# Reviewing a minibinder against an archaeal ACT domain protein

The starting design was a 63-residue minibinder, modelled against an ACT domain-containing protein from a Micrarchaeota archaeon.

Target sequence: MSISQTVEEIVQEQPMLLWGVETGVLNYSAAAEYIRPSVERRLKKKVSTESILMGLRRMHLVHAKEVGKELYAAIGGCKYSIENGFTDIIIDYTMDDLQKISKLAETAEKGENVSIIMGFKYASIITDSAELARNIEESGIKVLDRIDNLAIFRIKLPKNAVETPGVISIFTSEFAKKGVNIIELESSYLEIGYVIAEEEIEKALDAFHFLKNRKKL

Starting binder: RVRLILRYRSDGRVNKVSLKDFKFVKIDGEWYLVARNDDYVYVFRYDPDRNRFELESKRRLRR

Modelled complex:
């Protein structure tokens, strides 16, 4: 197996690395050093960083030609909204607990938001309803944690962005680069919601505007 | 508004879907989730051994 083939396999197994290599947002020398142990393990021989770097650059050149324009056009069409006043209640749930919560959520007032996010072991109830949050805590359901003072940074995608892969990944990566801790991410047709601490709203705005203005180059 | 974000398994893959108008229903000792979004009606069966929902059916809403 060639060095080039091995580099491609390793990069393709790590979606964020693949995205970074293809879009060109990575330092390629640093990326080459990062994956070198994996390349050497698979080939069972020592490999220069330079040969790995050349493989990474080739992957970028092929991809950049094909998708960069569509991706930045989609980003340029994005809008945002911000809602604050959210609480995230994390529970260790049973199915009976979830049924109870779903019924409690029906009492939310018009204009209030409730997102029930079911993970493998835990569930998060993210809401701006103080009454719902109180009712959940008084319900006897085992609450593992409560995180207050959250905002949802919502990005509304233009219709053409549905067909453009990488939009979620590029926003998520830029938020991380600006130091925004993403507590939860929710997406649906044409919407991405980033649950963040209210104190990080300015960093999230900086990330959004940085990406929107990038096509000016 | 009230939505449920569900991660479920189908064909060996983990999928994520946003749902509304959802109900948790117990039938013959097994839990089901009946829900919809703008495009589809879903039925999921809960696997208690793996603590996961599996897709039972997915039907497109209207034409």
């Amino acid at each position: 197996m060639s060095i080039s083939q091995t580099v491609e396999e390793i990069v393709q197994e790590q979606p964020m690395l693949l995205w970074g290599v293809e879009t060109g947002v990575l330092n390629y020398s640093a990326a080459a050093e990062y994956i070198r142990p994996s390349v050497e393990r698979r080939l069972k021989k020592k490999v220069s960083t330079e040969s790995i770097l050349m493989g990474l650059r080739r992957m970028h050149l092929v991809h950049a030609k094909e998708v960069g324009k569509e991706l930045y056009a989609a980003i340029g069409g994005c809008k945002y909204s911000i809602e604050n006043g959210f609480t995230d209640i994390i529970i260790d749930y049973t199915m009976d607990d979830l049924q109870k919560i779903s019924k409690l959520a029906e009492t939310a007032e018009k204009g209030e938001n409730v997102s029930i996010i079911m993970g493998f072991k835990y569930a998060s109830i993210i809401t701006d309803s103080a009454e719902l949050a109180r009712n959940i805590e008084e319900s006897g359901i085992k609450v593992l944690d409560r995180i207050d003072n959250l905002a949802i940074f919502r990005i509304k995608l233009p219709k053409n962005a549905v067909e453009t892969p990488g939009v979620i990944s590029i926003f998520t990566s830029e938020f991380a680069k600006k130091g925004v801790n993403i507590i939860e991410l929710e997406s649906s047709y044409l919407e991405i919601g980033y649950v963040i601490a209210e104190e990080e709203i300015e960093k999230a705005l900086d990330a959004f505007h940085f990406l929107k203005n990038r096509k000016k180059l | 508004r009230v939505r449920l974000i569900l991660r479920y398994r189908s064909d060996g893959r983990v999928n994520k879907v946003s749902l509304k108008d959802f109900k948790f229903v117990k039938i013959d000792g097994e839990w089901y989730l009946v829900a919809r979004n703008d495009d589809y009606v879903y039925v999921f069966r809960y696997d208690p051994d793996r603590n996961r929902f599996e897709l039972e059916s997915k039907r497109r809403l209207r034409r």

The binder's first strand paired with a target strand, with Arg1, Arg3 and Ile5 making backbone hydrogen bonds along the target's Glu112 to Met118. Binder Val2, Leu4 and Leu6 packed beside this seam, while Phe22, Phe24, Trp31, Tyr46 and Phe53 covered a patch spanning the target's Met95 helix, Ile116 and Met118.

Nothing was measured in a lab: every structure and outcome came from computational prediction. Each step changed the binder and was compared with the reference, the best design up to that point.

## 1. Arg1Gly, Leu6Phe and Asp38Arg

Arg1 bonded to the backbone of target Glu112 and Val114 but lay near the like-charged Arg154. Leu6 touched target Met118, and Asp38 had no steady contact. The changes left a stronger predicted binder, which became the reference.

Gly1 kept the backbone bonds, Phe6 still met Met118, and Arg38 stayed off the interface. Relief of charge repulsion may have helped, though no change was isolated here.

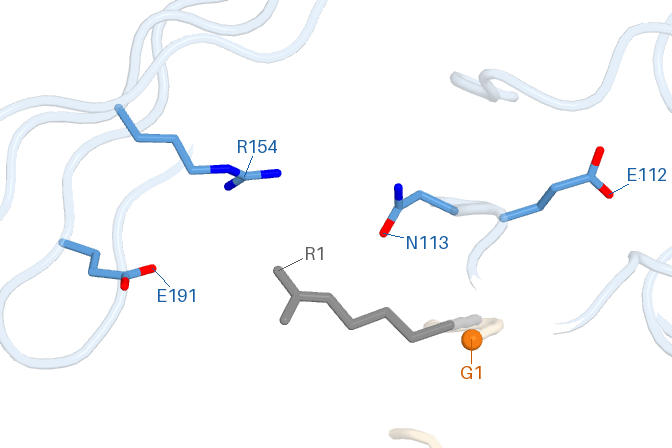
Arg1Gly near target Glu112 and Arg154, with the old side chain gray, the new one orange and target residues blue. Only one of the repeated predictions is pictured each time, with dashes for its possible hydrogen bonds; the text follows the consensus of the predictions, so the two can differ.

## 2. Tyr46Trp

Tyr46, on the fifth strand, rested against target Met95. With tryptophan there, predicted binding improved, and the change was carried forward.

Trp46 kept Met95 and also reached target Tyr93 and Met118. Its larger ring probably buried more of this hydrophobic patch.

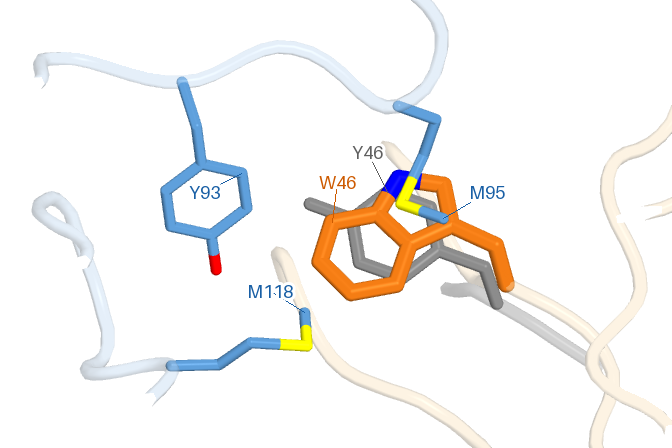
Tyr46Trp with target Tyr93, Met95 and Met118.

## 3. Leu4Phe and Phe53Ser

Leu4 lay against target Ile116 and Met118, and Phe53 against Met95 and Met118. For the binder carrying both changes, the modelled association was strongly disfavored relative to the reference.

No reliable pose emerged. Crowding at position 4 or loss of the ring at 53 could have been responsible.

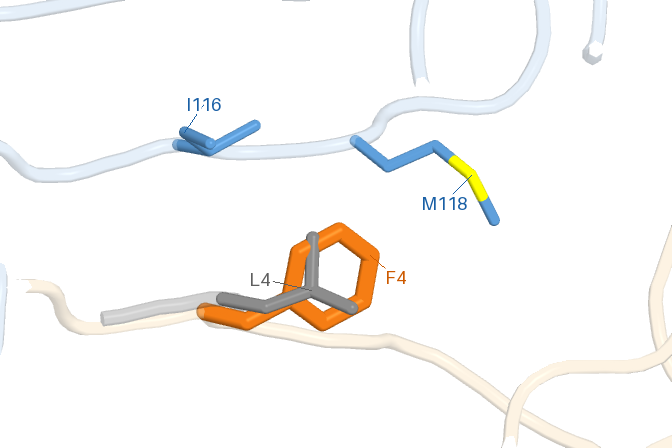
Leu4Phe with target Ile116 and Met118.

## 4. Leu4Ala and Asn51Gly

Leu4 spanned target Ile116 and Met118, while Asn51 packed against target Phe120 and hydrogen-bonded to its backbone. The computed effect on binding was highly unfavorable.

Ala4 only grazed Ile116, and Gly51 lost the hydrogen bond and most contact with Phe120. Both were probably too small, though their costs could not be separated.

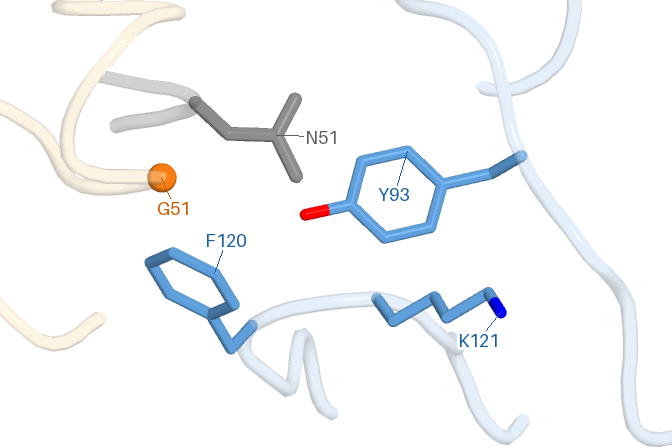
Asn51Gly with target Tyr93, Phe120 and Lys121.

## 5. Phe6Tyr and Phe53Ile

Both phenylalanines touched target Met118, and Phe53 also covered Met95. Replacing them gave a much weaker predicted binder.

Tyr6 retained its contact, but Ile53 left Met95 and scarcely reached Met118, which binder Trp46 also lost. Thinner packing around the methionines seemed the likelier cause, despite a new salt bridge from binder Arg7 to target Glu184.

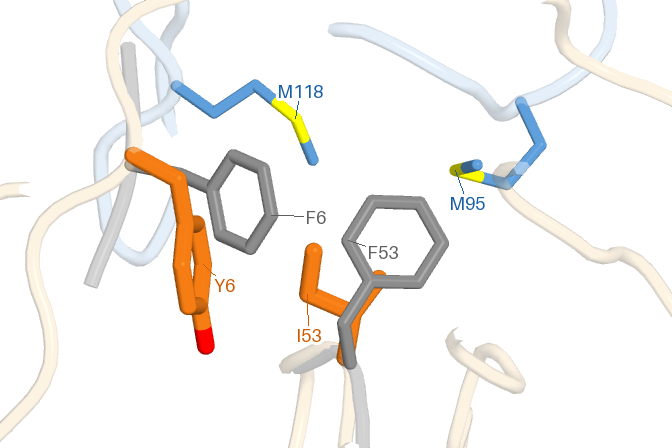
Phe53Ile and Phe6Tyr with target Met95 and Met118.

## 6. Phe6Leu

Phe6 sat against target Met118. With the original leucine restored, predicted binding held about steady, and the reference kept Phe6.

Leu6 made the same contact. Either hydrophobic side chain apparently sufficed, suggesting that the gain in step 1 owed little to this position.

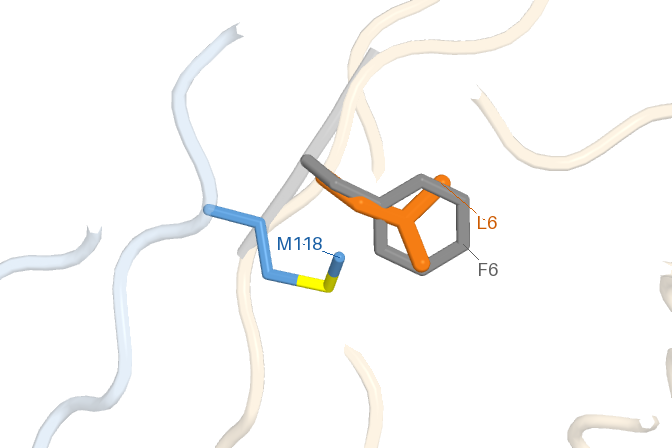
Phe6Leu with target Met118.

## 7. Val2Glu, Arg3Lys and Lys16Pro

Val2 packed against target Ala105 and Val114. Arg3 paired with the target strand and formed a salt bridge to Glu186, while Lys16 brushed Glu186 and Ser187. The variant's predicted association fell far below that of the reference.

It could not be placed with confidence. A charge at a hydrophobic contact and a proline in the second strand were both plausible causes.

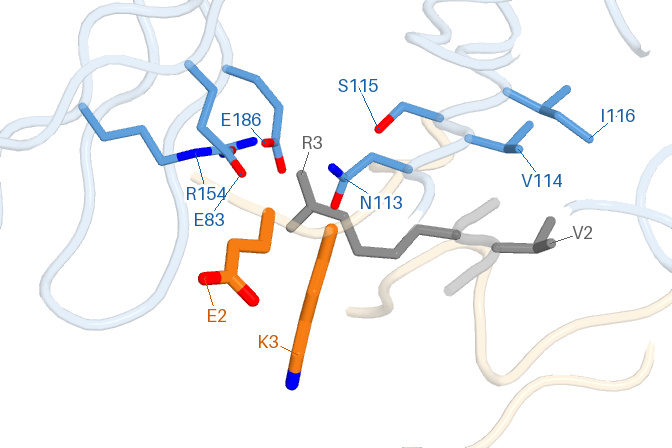
Arg3Lys and Val2Glu, laid onto the earlier design's pose, near target Val114, Ile116, Arg154 and Glu186.

## 8. Leu4Lys

This step changed only Leu4, which contacted target Ile116 and Met118. The computed verdict on binding was strongly unfavorable.

No dependable pose remained. Lysine would have brought a charge among nonpolar side chains, where shedding its water was probably too costly.

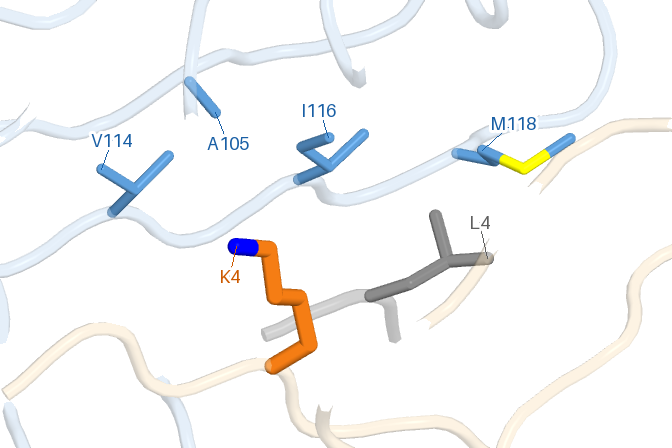
Leu4Lys with target Ala105, Val114, Ile116 and Met118.

## 9. Leu4Trp and Trp31His

Leu4 met target Ile116 and Met118, and Trp31 lay along helix residues Met95, Asp96 and Gln99. The pair left a far weaker binder in the prediction.

Trp4 added contacts with target Leu98 and Ser102, but His31 kept only Met95. Binder Phe22 lost Ser102, Phe24 lost its hydrogen bond to Gln99, and Trp46 lost Met118. The bulkier residue may have displaced its neighbors, or the smaller ring may have loosened the hold on the helix.

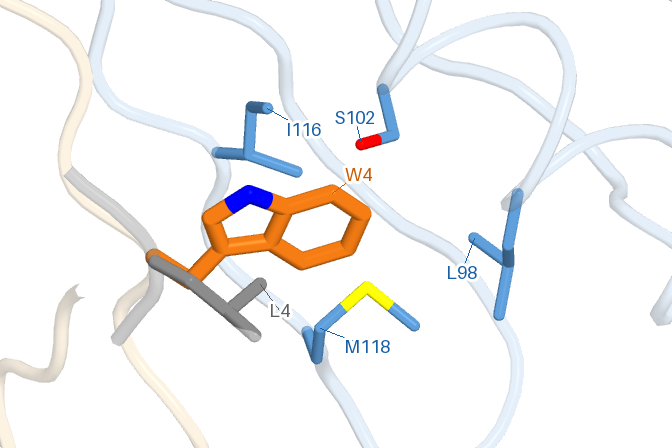
Leu4Trp with target Leu98, Ser102, Ile116 and Met118.

## 10. Arg3Trp

Arg3 bonded to the backbone of target Val114 and Ile116, with its charge near both Glu186 and Arg154. With tryptophan, modelled binding stayed roughly level, and the reference was unchanged.

Trp3 preserved the backbone bonds while losing both the salt bridge and the repulsion. Those effects may have cancelled, or the backbone may simply have mattered more.

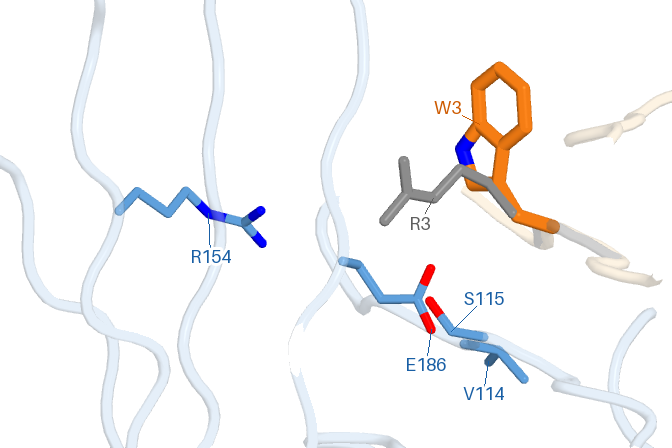
Arg3Trp with target Val114, Ser115, Arg154 and Glu186.

## 11. Ile5Val, Phe6Leu and Phe24Leu

Ile5 paired with the target strand and touched Ile117 and Glu186, and Phe6 met Met118. Phe24 covered target Met95, Leu98, Gln99 and Ser102, with a backbone hydrogen bond to Gln99. This variant's predicted association was heavily disfavored against the reference.

Leu24 retained only packing with Leu98 and Gln99, Val5 lost Glu186, and binder Gly1 came unpaired. Since Phe6Leu alone had been neutral, suspicion fell on the other changes.

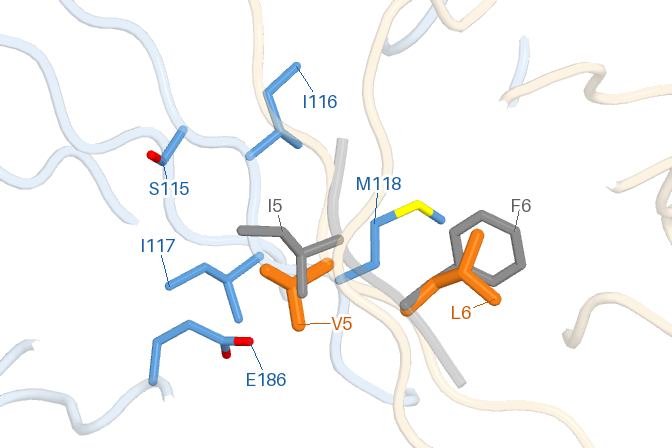
Ile5Val and Phe6Leu with target Ile116, Ile117, Met118 and Glu186.

## 12. Phe24Met and Asn51Ser

Phe24 lay across the target's Met95 helix, and Asn51 bonded to the backbone of target Phe120. The predicted effect on binding was very unfavorable.

Met24 kept the bond to Gln99 but, like leucine, missed Met95 and Ser102. Ser51 hardly reached Phe120, and binder Trp46 lost Tyr93 and Met118. Reduced reach at either changed site could have explained the drop.

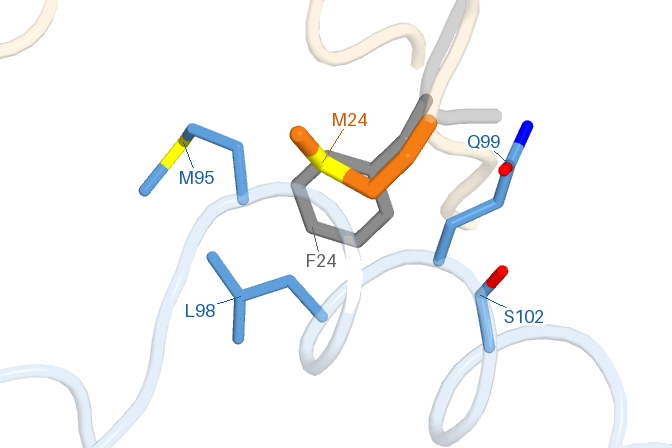
Phe24Met with target Met95, Leu98, Gln99 and Ser102.

## 13. Leu4Trp, Phe24His and Asn51Met

These positions contacted, respectively, the target's Ile116 and Met118, its Met95 helix, and its Phe120. The changes produced a much weaker predicted binder.

The pose was too uncertain to interpret. Added bulk at 4, a more polar ring at 24 and loss of side-chain hydrogen bonding at 51 could each have contributed.

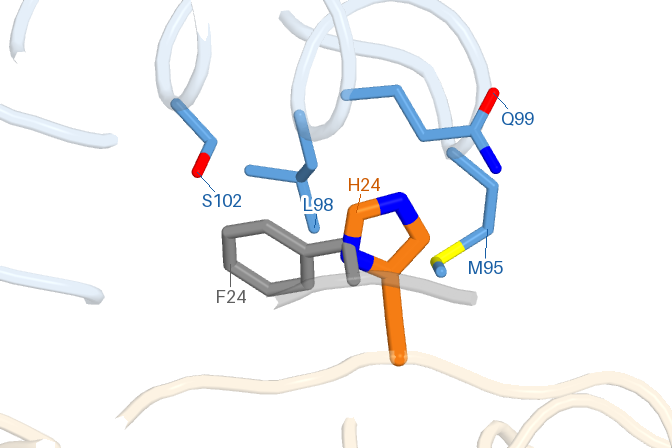
Phe24His with target Met95, Leu98, Gln99 and Ser102.

## 14. Asn51Arg and Glu56Leu

Asn51 touched target Phe120 and bonded to its backbone, whereas Glu56 had no lasting target contact. With both changes, predicted binding improved, and this became the reference.

Arg51 still packed against Phe120 and now hydrogen-bonded to the backbone of target Tyr93, Phe120 and Lys121. Binder Phe22 also regained target Ile116, while Leu56 stayed clear of the target. Arginine's long reach and hydrogen-bond donors offered the likelier explanation, although it was never tested alone.

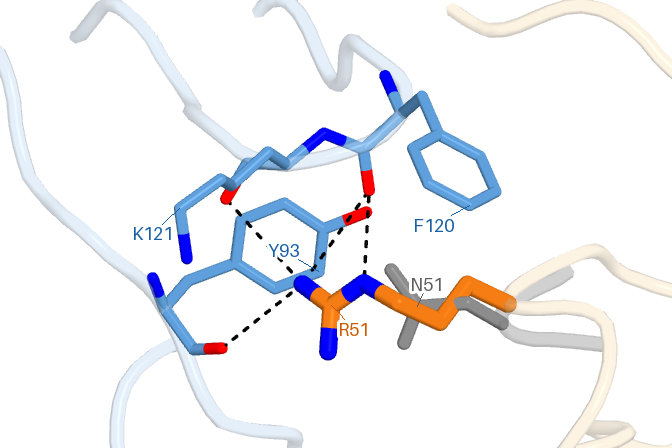
Asn51Arg with target Tyr93, Phe120 and Lys121.

## 15. Lys16Ser

Lys16 only skimmed target Leu185, Glu186 and Ser187. For the serine variant, the modelled association was disfavored relative to the reference, which stood.

Ser16 made no steady contact, and binder Phe22 lost target Ile116. Such light contacts did not fully explain the result, though lysine may have supplied attraction to Glu186.

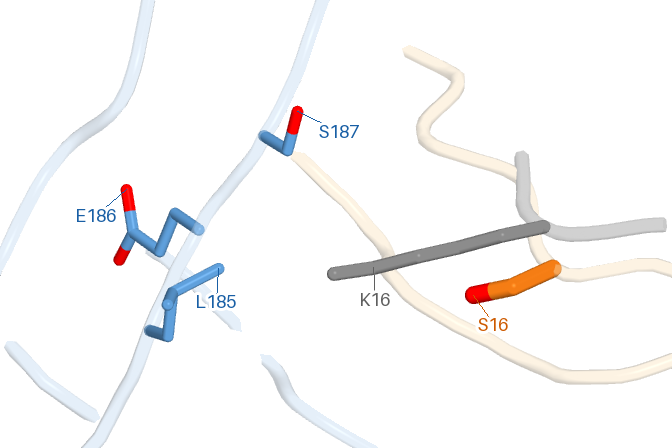
Lys16Ser with target Leu185, Glu186 and Ser187.

## The resulting design

The best design came from step 14 and carried Arg1Gly, Leu6Phe, Asp38Arg, Tyr46Trp, Asn51Arg and Glu56Leu. It was predicted to bind far better than the start, with a confidently modelled interface.

Final binder: GVRLIFRYRSDGRVNKVSLKDFKFVKIDGEWYLVARNRDYVYVFRWDPDRRRFELLSKRRLRR

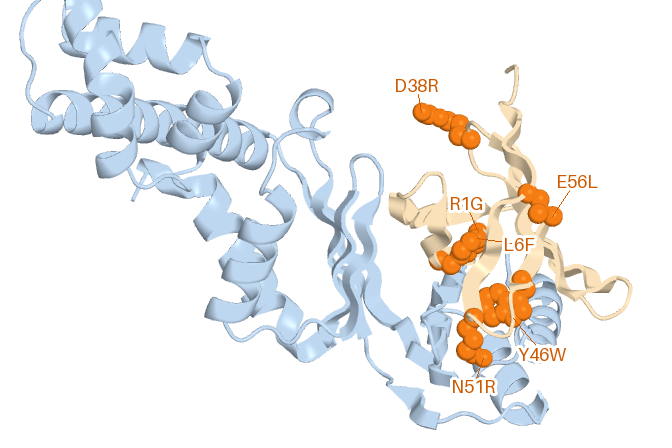
The final complex, with the target pale blue, the binder pale orange and side chains that differ from the start as orange spheres.

## What this target wants

The predictions favored a binder strand paired along target Glu112 to Met118, with hydrophobic Val2, Leu4 and Ile5 beside the seam. Leucine at 4 was preferred in every comparison, although only lysine was tried alone. Position 6 accepted leucine or phenylalanine, and position 3 arginine or tryptophan.

Around the target's Met95 helix and Met118, the models favored broad aromatic side chains: binder Phe24, Trp31, Trp46 and Phe53. The evidence was most direct for Trp46, since the others changed only in combinations. Long, positively charged residues suited the edges, with binder Arg51 reaching the loop backbone around target Phe120 and Lys16 near target Glu186.

The predictions argued against placing charge in the hydrophobic seam and, more tentatively, against resizing Leu4, shrinking the aromatic residues over Met95, or shortening position 51.